Interviewer: The target is a flagellar protein from Bacillaceae: MAELANCEQCGNVFVRTIRDICESCYKEEEKMFEKVYTFIRKKQNRSASLHEVHEATGVPEKVIIRFIKEGRLRTAQFPNLVYSCQSCGAPISSGNLCKNCVETIKNDLEIAEKEAERQEVRQATYFKNQMNDY

The starting minibinder is: GDEEMDAFFDRLSEYYKNGEYDEMFRYAMDFLNQATPEQLADFAFIAEVFEERLGPIYRAYFQ

Folding the sequences together gives this model.
Amino acid sequence: MAELANCEQCGNVFVRTIRDICESCYKEEEKMFEKVYTFIRKKQNRSASLHEVHEATGVPEKVIIRFIKEGRLRTAQFPNLVYSCQSCGAPISSGNLCKNCVETIKNDLEIAEKEAERQEVRQATYFKNQMNDY
Amino acid sequence: GDEEMDAFFDRLSEYYKNGEYDEMFRYAMDFLNQATPEQLADFAFIAEVFEERLGPIYRAYFQ
């Protein structure tokens, strides 16, 4: 559905159809993608790190990471093309958190659920014991 | 070698940027039909990385 919106990148008013950025910002990001593509497809550059791609192309690391998260640049074949887990800083190649941090969050939620259940049981046991003093 | 593969990918990029997808496909298939095993492996690697752009060509040639 077409409607007026503000570009999420530059803020200019544009007619939104399929993207949240205006045509000008979209074309600039496509130019950046082409630079990354041209650099990475060369055989000598296939072990490049994120920083090395940034240095060679001038494309900001956050833009390269966005290409990876969008699936436009698949990194299974690039062991050094990684970015930092948002929680612990460990190297990851997809998403926002490493496997260990995901497991830690899951375990913490399970522990919190069990502690809430124990407190309910303790409250029930405490009230029962108070009544039994009669 | 590497120069021939670089020229190949540069020409693909020109077709792609110009929206000349039928020409891109035909050019790629002609090149891959005459490519060495090393060049085919090179193309397969890059097509896996840039699946959106090169996947259709990869699938047409290898599948």
């Amino acid at each position: 559905m077409a409607e007026l919106a503000n570009c999420e990148q530059c803020g200019n008013v544009f007619v939104r159809t399929i993207r949240d950025i205006c045509e000008s910002c979209y074309k600039e990001e496509e130019k950046m993608f082409e630079k990354v593509y041209t650099f990475i497809r060369k055989k000598q550059n296939r072990s490049a790190s994120l920083h090395e791609v940034h240095e060679a192309t001038g494309v900001p690391e956050k833009v390269i990471i966005r290409f990876i998260k969008e699936g436009r640049l698949r990194t299974a074949q690039f062991p050094n093309l990684v970015y930092s887990c948002q929680s612990c800083g460990a190297p990851i190649s997809s998403g926002n958190l490493c496997k260990n941090c995901v497991e830690t969050i899951k375990n913490d939620l399970e522990i919190a659920e069990k502690e809430a259940e124990r407190q309910e049981v303790r409250q029930a046991t405490y009230f029962k014991n108070q009544m039994n003093d009669y | 070698g590497d120069e021939e593969m670089d020229a190949f990918f540069d020409r693909l990029s020109e077709y792609y940027k110009n929206g000349e997808y039928d020409e891109m496909f035909r050019y790629a298939m002609d090149f891959l039909n005459q490519a060495t095993p090393e060049q085919l492996a090179d193309f397969a690697f890059i097509a896996e990385v840039f699946e959106e752009r090169l996947g259709p060509i990869y699938r047409a040639y290898f599948q």

Designer: Every structure and binding outcome here is a computed prediction, not a measurement.

Interviewer: What does K17L do in the binder's first helix?

Designer: It is predicted to stabilize the complex. Both side chains rest against the target's E34, and the lysine forms no salt bridge there, so a nonpolar residue may serve better. L17 joins the parent sequence.

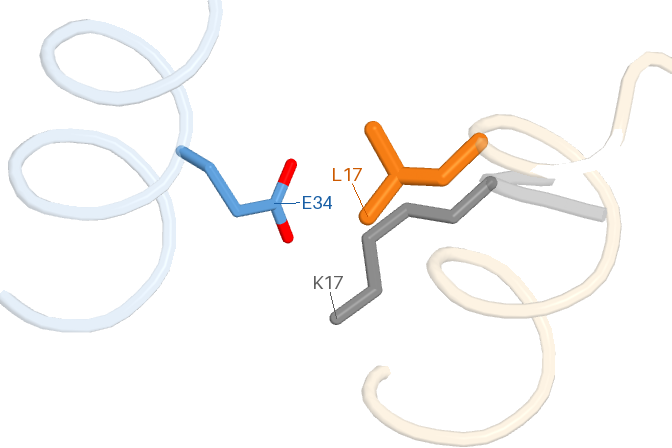
K17L beside the target's E34, with the old side chain gray, the new one orange and target residues blue. These views use one predicted model apiece and draw its polar contacts as dashes; only those that persist from model to model count as bonds in the text.

Interviewer: And R53Q, in helix 4?

Designer: Predicted affinity falls sharply. The arginine forms a salt bridge with the target's E34 and lies against its Y37. Glutamine is shorter and neutral, and the variant has no reliable docked position. R53 stays.

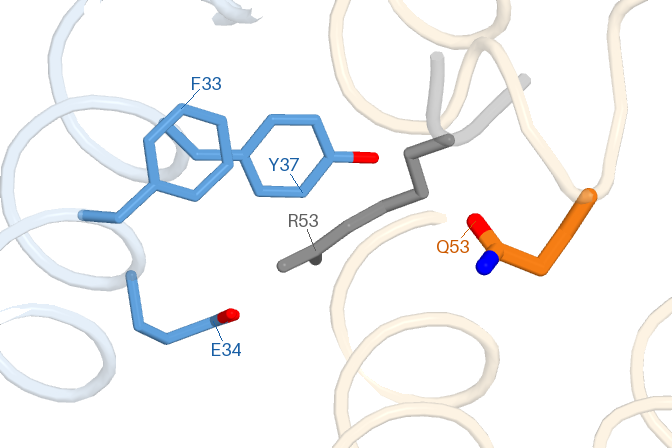
R53Q overlaid on the earlier pose, with target F33, E34 and Y37.

Interviewer: What about F9W, in helix 1?

Designer: The calculation disfavors it. Either ring leans on the target's R41, but the binder's S13 loses its hydrogen bond to target E34. The larger ring may nudge the helix, so F9 is retained.

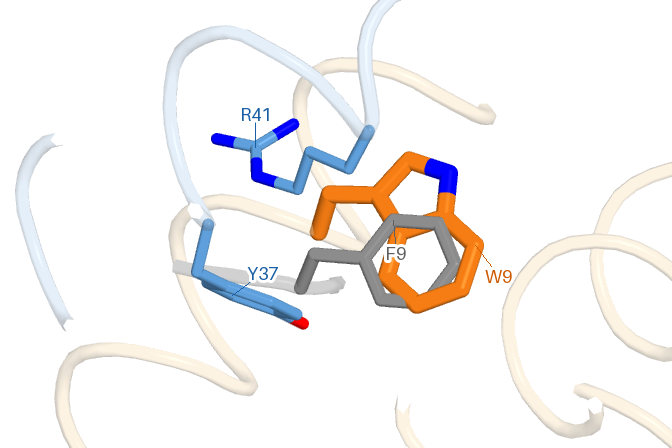
F9W with the target's Y37 and R41.

Interviewer: How does D42T fare in helix 3?

Designer: The modelled interaction gets weaker. Aspartate pairs with the target's R46 and touches its K43, whereas threonine only grazes R46. The binder's E38 also loses its salt bridge to K43. Threonine apparently offers nothing in exchange, and D42 remains.

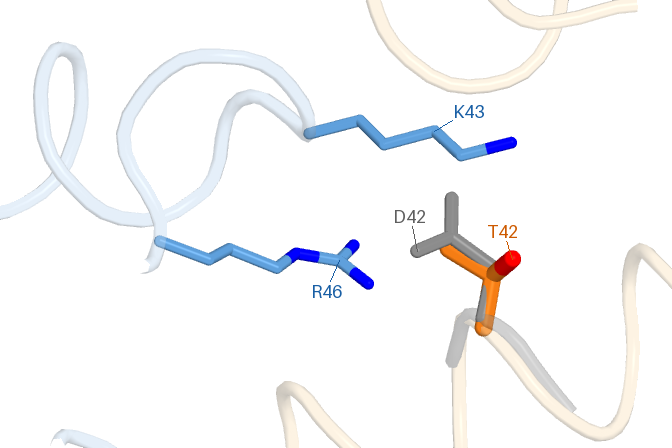
D42T near target residues K43 and R46.

Interviewer: What happens with D6P?

Designer: It is computed to be highly unfavorable. The aspartate only brushes the target's R41 and K42, yet with proline the binding arrangement becomes uncertain. Proline lacks the backbone NH that helices rely on, so it may distort helix 1. The mutation is dropped.

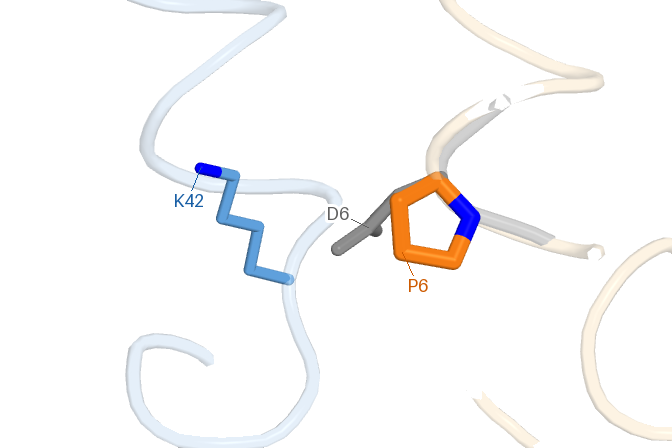
D6P superimposed on the earlier pose, near the target's K42.

Interviewer: And E48K, in helix 3?

Designer: The calculation strongly disfavors it. Glutamate hydrogen-bonds to the target's Q77, while the lysine variant cannot be placed with confidence. Losing that bond and bringing positive charge toward an arginine-rich surface could both matter. E48 is kept.

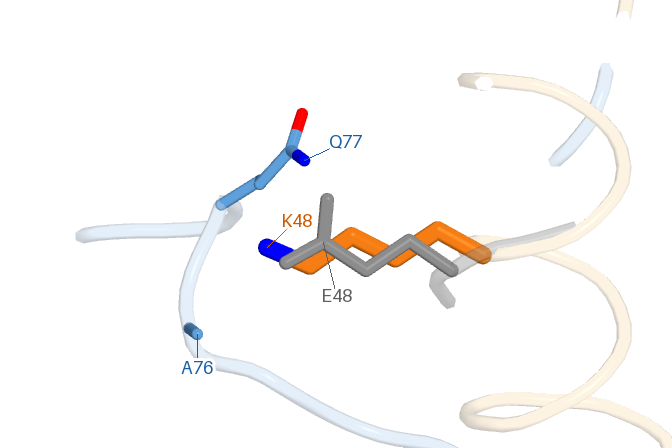
E48K overlaid on the earlier pose, with target A76 and Q77.

Interviewer: What does the step to R53V give?

Designer: Predicted affinity falls. No dependable pose emerges, but a short, nonpolar valine presumably cannot replace arginine's reach and charge at the target's E34 and Y37. The parent sequence is unchanged.

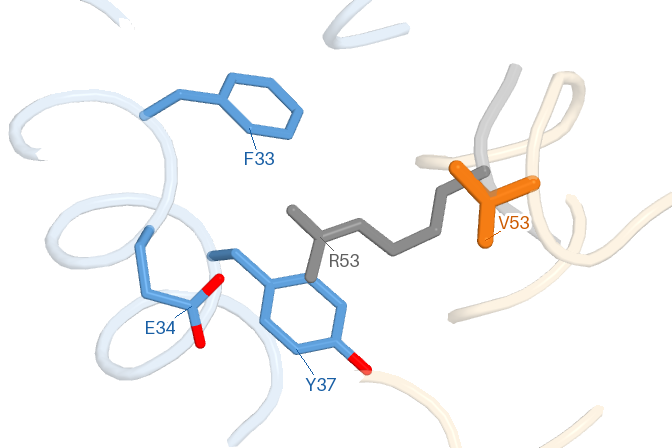
R53V with the target's F33, E34 and Y37.

Interviewer: How about S13K, in helix 1?

Designer: It is predicted to destabilize the complex. Serine's hydrogen bond to target E34 gives way to simple contact with E34 and Y37. Lysine gains no salt bridge, and its charge may sit poorly near the target's R41. It is not adopted.

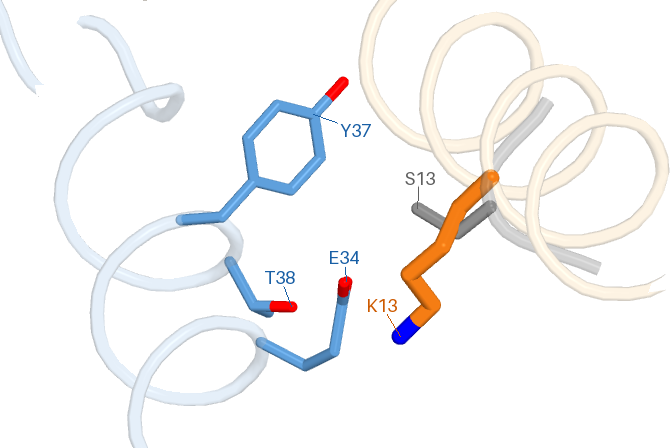
S13K beside target E34, Y37 and T38.

Interviewer: And S13D?

Designer: The modelled interaction gets stronger. Aspartate gives up the bond to target E34, but forms a salt bridge with R41 and both touches and hydrogen-bonds to Y37. Together with the lysine result, that suggests this position prefers negative charge. The parent sequence now carries L17 and D13.

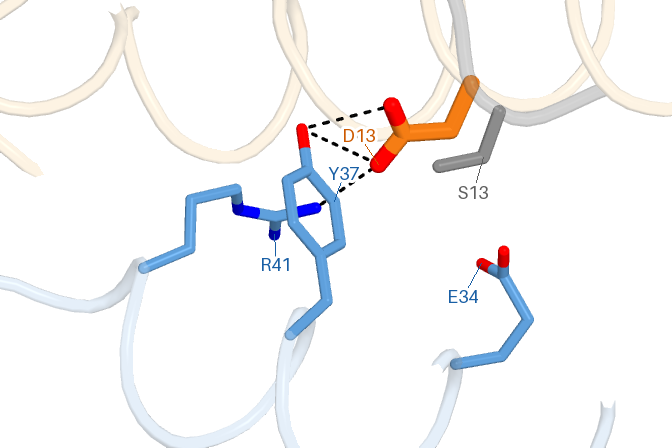
S13D with the target's E34, Y37 and R41.

Interviewer: What about M24Q, in helix 2?

Designer: It is computed to be unfavorable. Neither residue makes lasting contact with the target, so the interface doesn't explain this. Methionine may support the binder's own fold, and it stays.

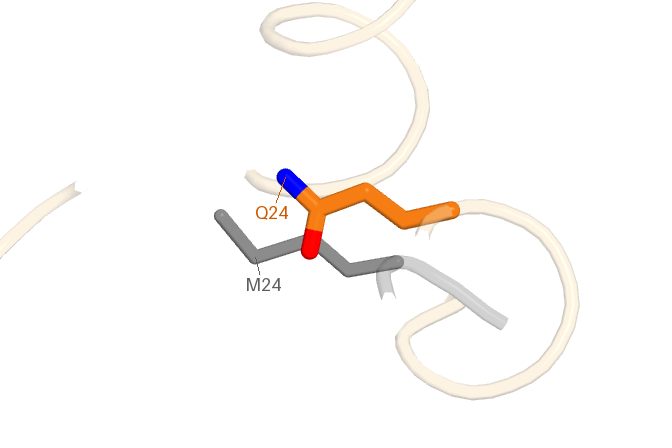
M24Q, with no target residue close enough to be drawn.

Interviewer: How does R53K do?

Designer: Predicted affinity drops steeply, even though lysine keeps the salt bridge to target E34 and the contact with Y37. Elsewhere, the binder's L17 leaves E34 and its D13 comes close to that like charge. Positive charge alone seems insufficient, and arginine's broad, flat tip may help position the binder. R53 is retained.

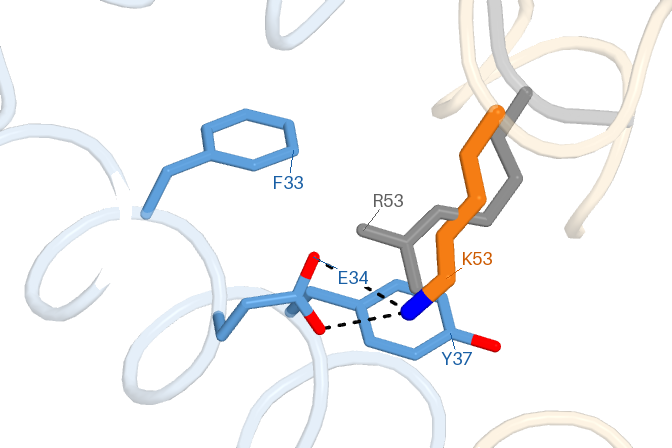
R53K near target F33, E34 and Y37.

Interviewer: And F50N, in the loop between helices 3 and 4?

Designer: The calculation strongly favors it. Phenylalanine lies against the target's F33, Y37, I40 and L73, while asparagine touches only Y37. The binder's D6 gains a salt bridge to target R41, and its I46 reaches Y37. Meanwhile, binder D13 and R53 lose their contacts with Y37, and D13 approaches the negative E34.

Giving up hydrophobic contact is usually costly, and these changes don't fully explain the gain. Perhaps the smaller residue lets the helices settle better. N50 joins L17 and D13 in the parent sequence.

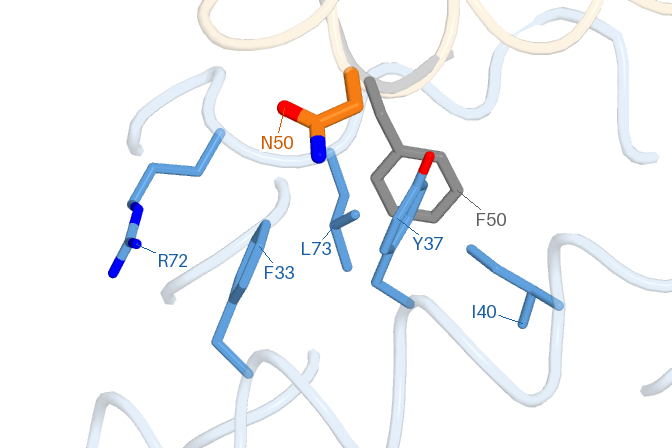
F50N with the target's F33, Y37, I40, R72 and L73.

Interviewer: What does E38P do in helix 3?

Designer: The modelled interaction is about the same. Glutamate's salt bridge to target K43 disappears and proline makes no sustained contact, so that pairing looks dispensable. With no gain, E38 stays.

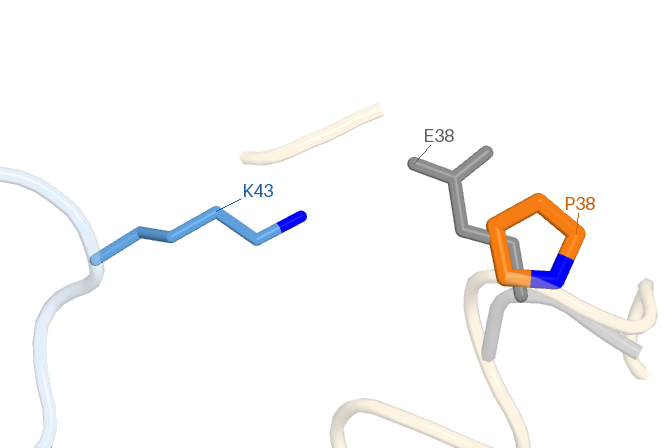
E38P near the target's K43.

Interviewer: And D42Y?

Designer: Predicted affinity is essentially unchanged. The salt bridge to target R46 goes, as does the binder's I46 contact with that arginine. Tyrosine instead hydrogen-bonds to the backbone of target R41 and K43 and rests on K43. That may supply the compensation threonine lacks. The parent sequence keeps D42.

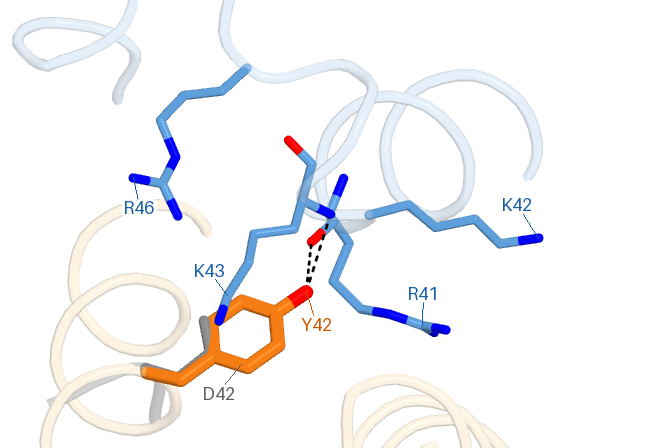
D42Y with target R41, K42, K43 and R46.

Interviewer: How does R53Y fare?

Designer: It is predicted to destabilize the complex greatly. Tyrosine touches the target's Y37 but loses the salt bridge to E34. Binder D6 also parts from target R41, and L17 from E34. New contacts, from binder D2 to target K43 and N50 to F33, apparently cannot make up for this. Arginine remains.

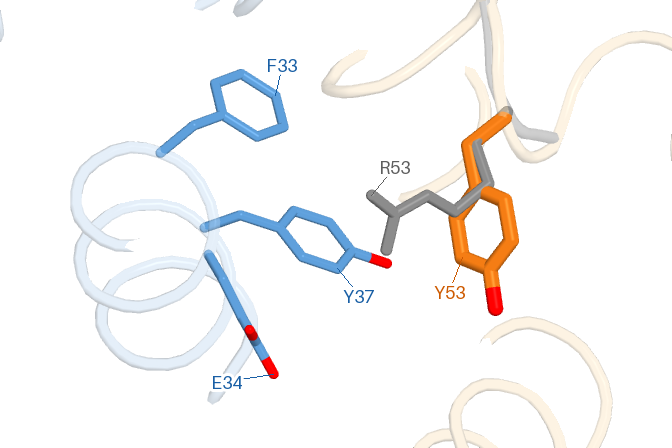
R53Y beside the target's F33, E34 and Y37.

Interviewer: What about I46R, in helix 3?

Designer: The modelled interaction gets much weaker, and the pose is no longer trustworthy. Isoleucine nestles against the target's Y37, R41 and R46. A long, positive side chain there would probably crowd and repel those arginines, so I46 is kept.

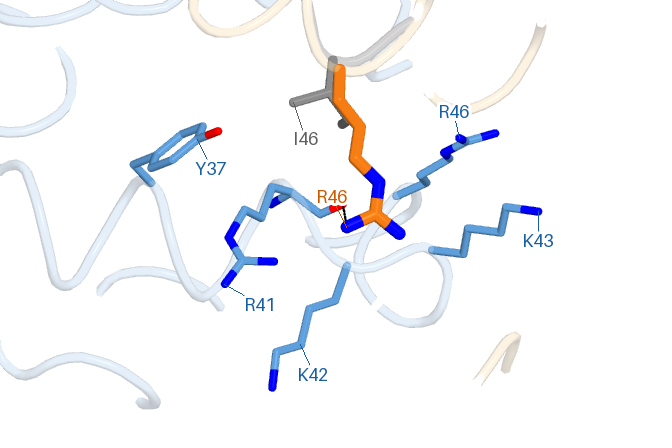
Binder mutation I46R among target Y37, R41, K42, K43 and R46.

Interviewer: And its neighbor, with F45L?

Designer: The calculation finds little difference. Leucine keeps the contacts with target R46 and Q77 but not F78. Binder D2 gains contact with target K43, while D6 loses its salt bridge to R41 and E48 its hydrogen bond to Q77. An aromatic ring seems optional here, though F45 stays.

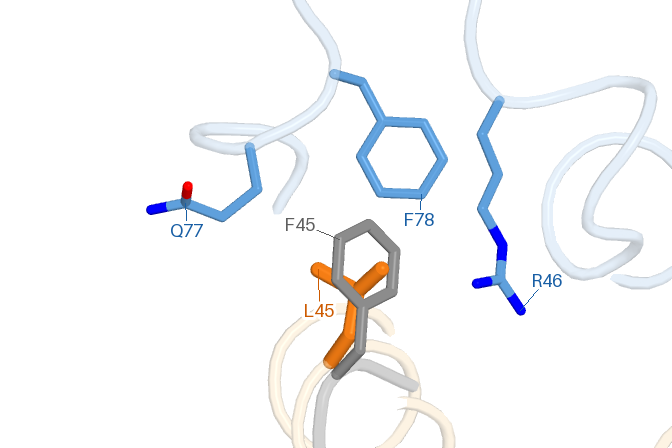
F45L with the target's R46, Q77 and F78.

Interviewer: What happens with D42K?

Designer: It is computed to be very unfavorable, with no convincing docked arrangement. An acid paired with target R46 becomes a positive residue beside R46 and K43, so repulsion is a likely cause. The mutation is discarded.

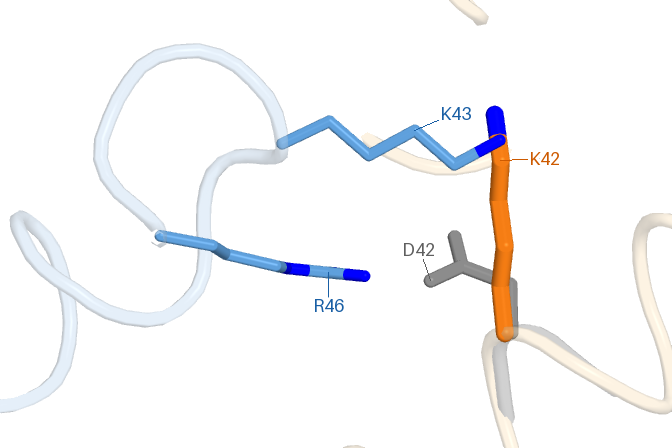
D42K superimposed on the earlier pose, with target K43 and R46.

Interviewer: And N50G, in the loop?

Designer: Predicted affinity falls. Asparagine rests on the target's Y37, whereas glycine only skims Y37 and R72. Binder V49 gains contact with target I40 and E51 a salt bridge to R74, but D6 loses its bridge to R41. Smaller is not always better: glycine may leave the loop too flexible. N50 stays.

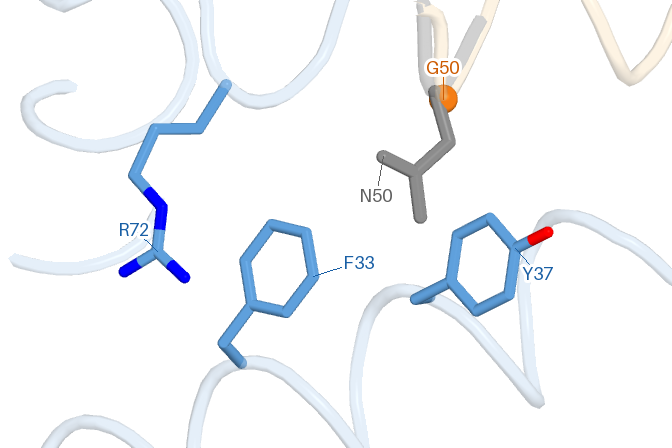
N50G near the target's F33, Y37 and R72.

Interviewer: Which design comes out best overall?

Designer: The one carrying S13D, K17L and F50N, which has a confidently modelled interface and is strongly favored over the start: GDEEMDAFFDRLDEYYLNGEYDEMFRYAMDFLNQATPEQLADFAFIAEVNEERLGPIYRAYFQ

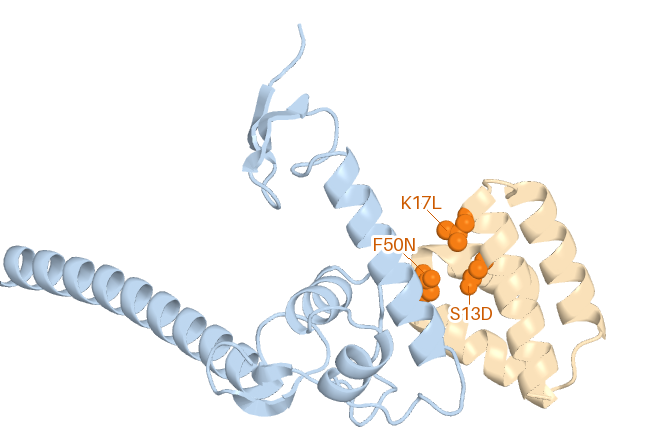
The whole final complex, with the target pale blue, the binder pale orange and the side chains that differ from the start as orange spheres.

Interviewer: So what does this target want from a binder?

Designer: The predictions favor acids facing its positive patch: binder D6, D10 and D13 around target R41, and D42 at target R46, where tyrosine does about as well. They favor nonpolar packing from binder F9 on R41, L17 on E34, and I46 among Y37, R41 and R46. Binder position 45 accepts phenylalanine or leucine, and the salt bridge from E38 appears optional.

Further along, binder E48 hydrogen-bonds to target Q77, and V49 makes a backbone hydrogen bond with R74 while touching F78. At binder position 50, beside target Y37, asparagine is preferred to phenylalanine or glycine. At 53, facing target E34, arginine is preferred to every replacement tried, even lysine.

The calculations argue against positive side chains at binder positions 13, 42, 46 and 48, and against proline at 6, tryptophan at 9, threonine at 42 and glutamine at 24.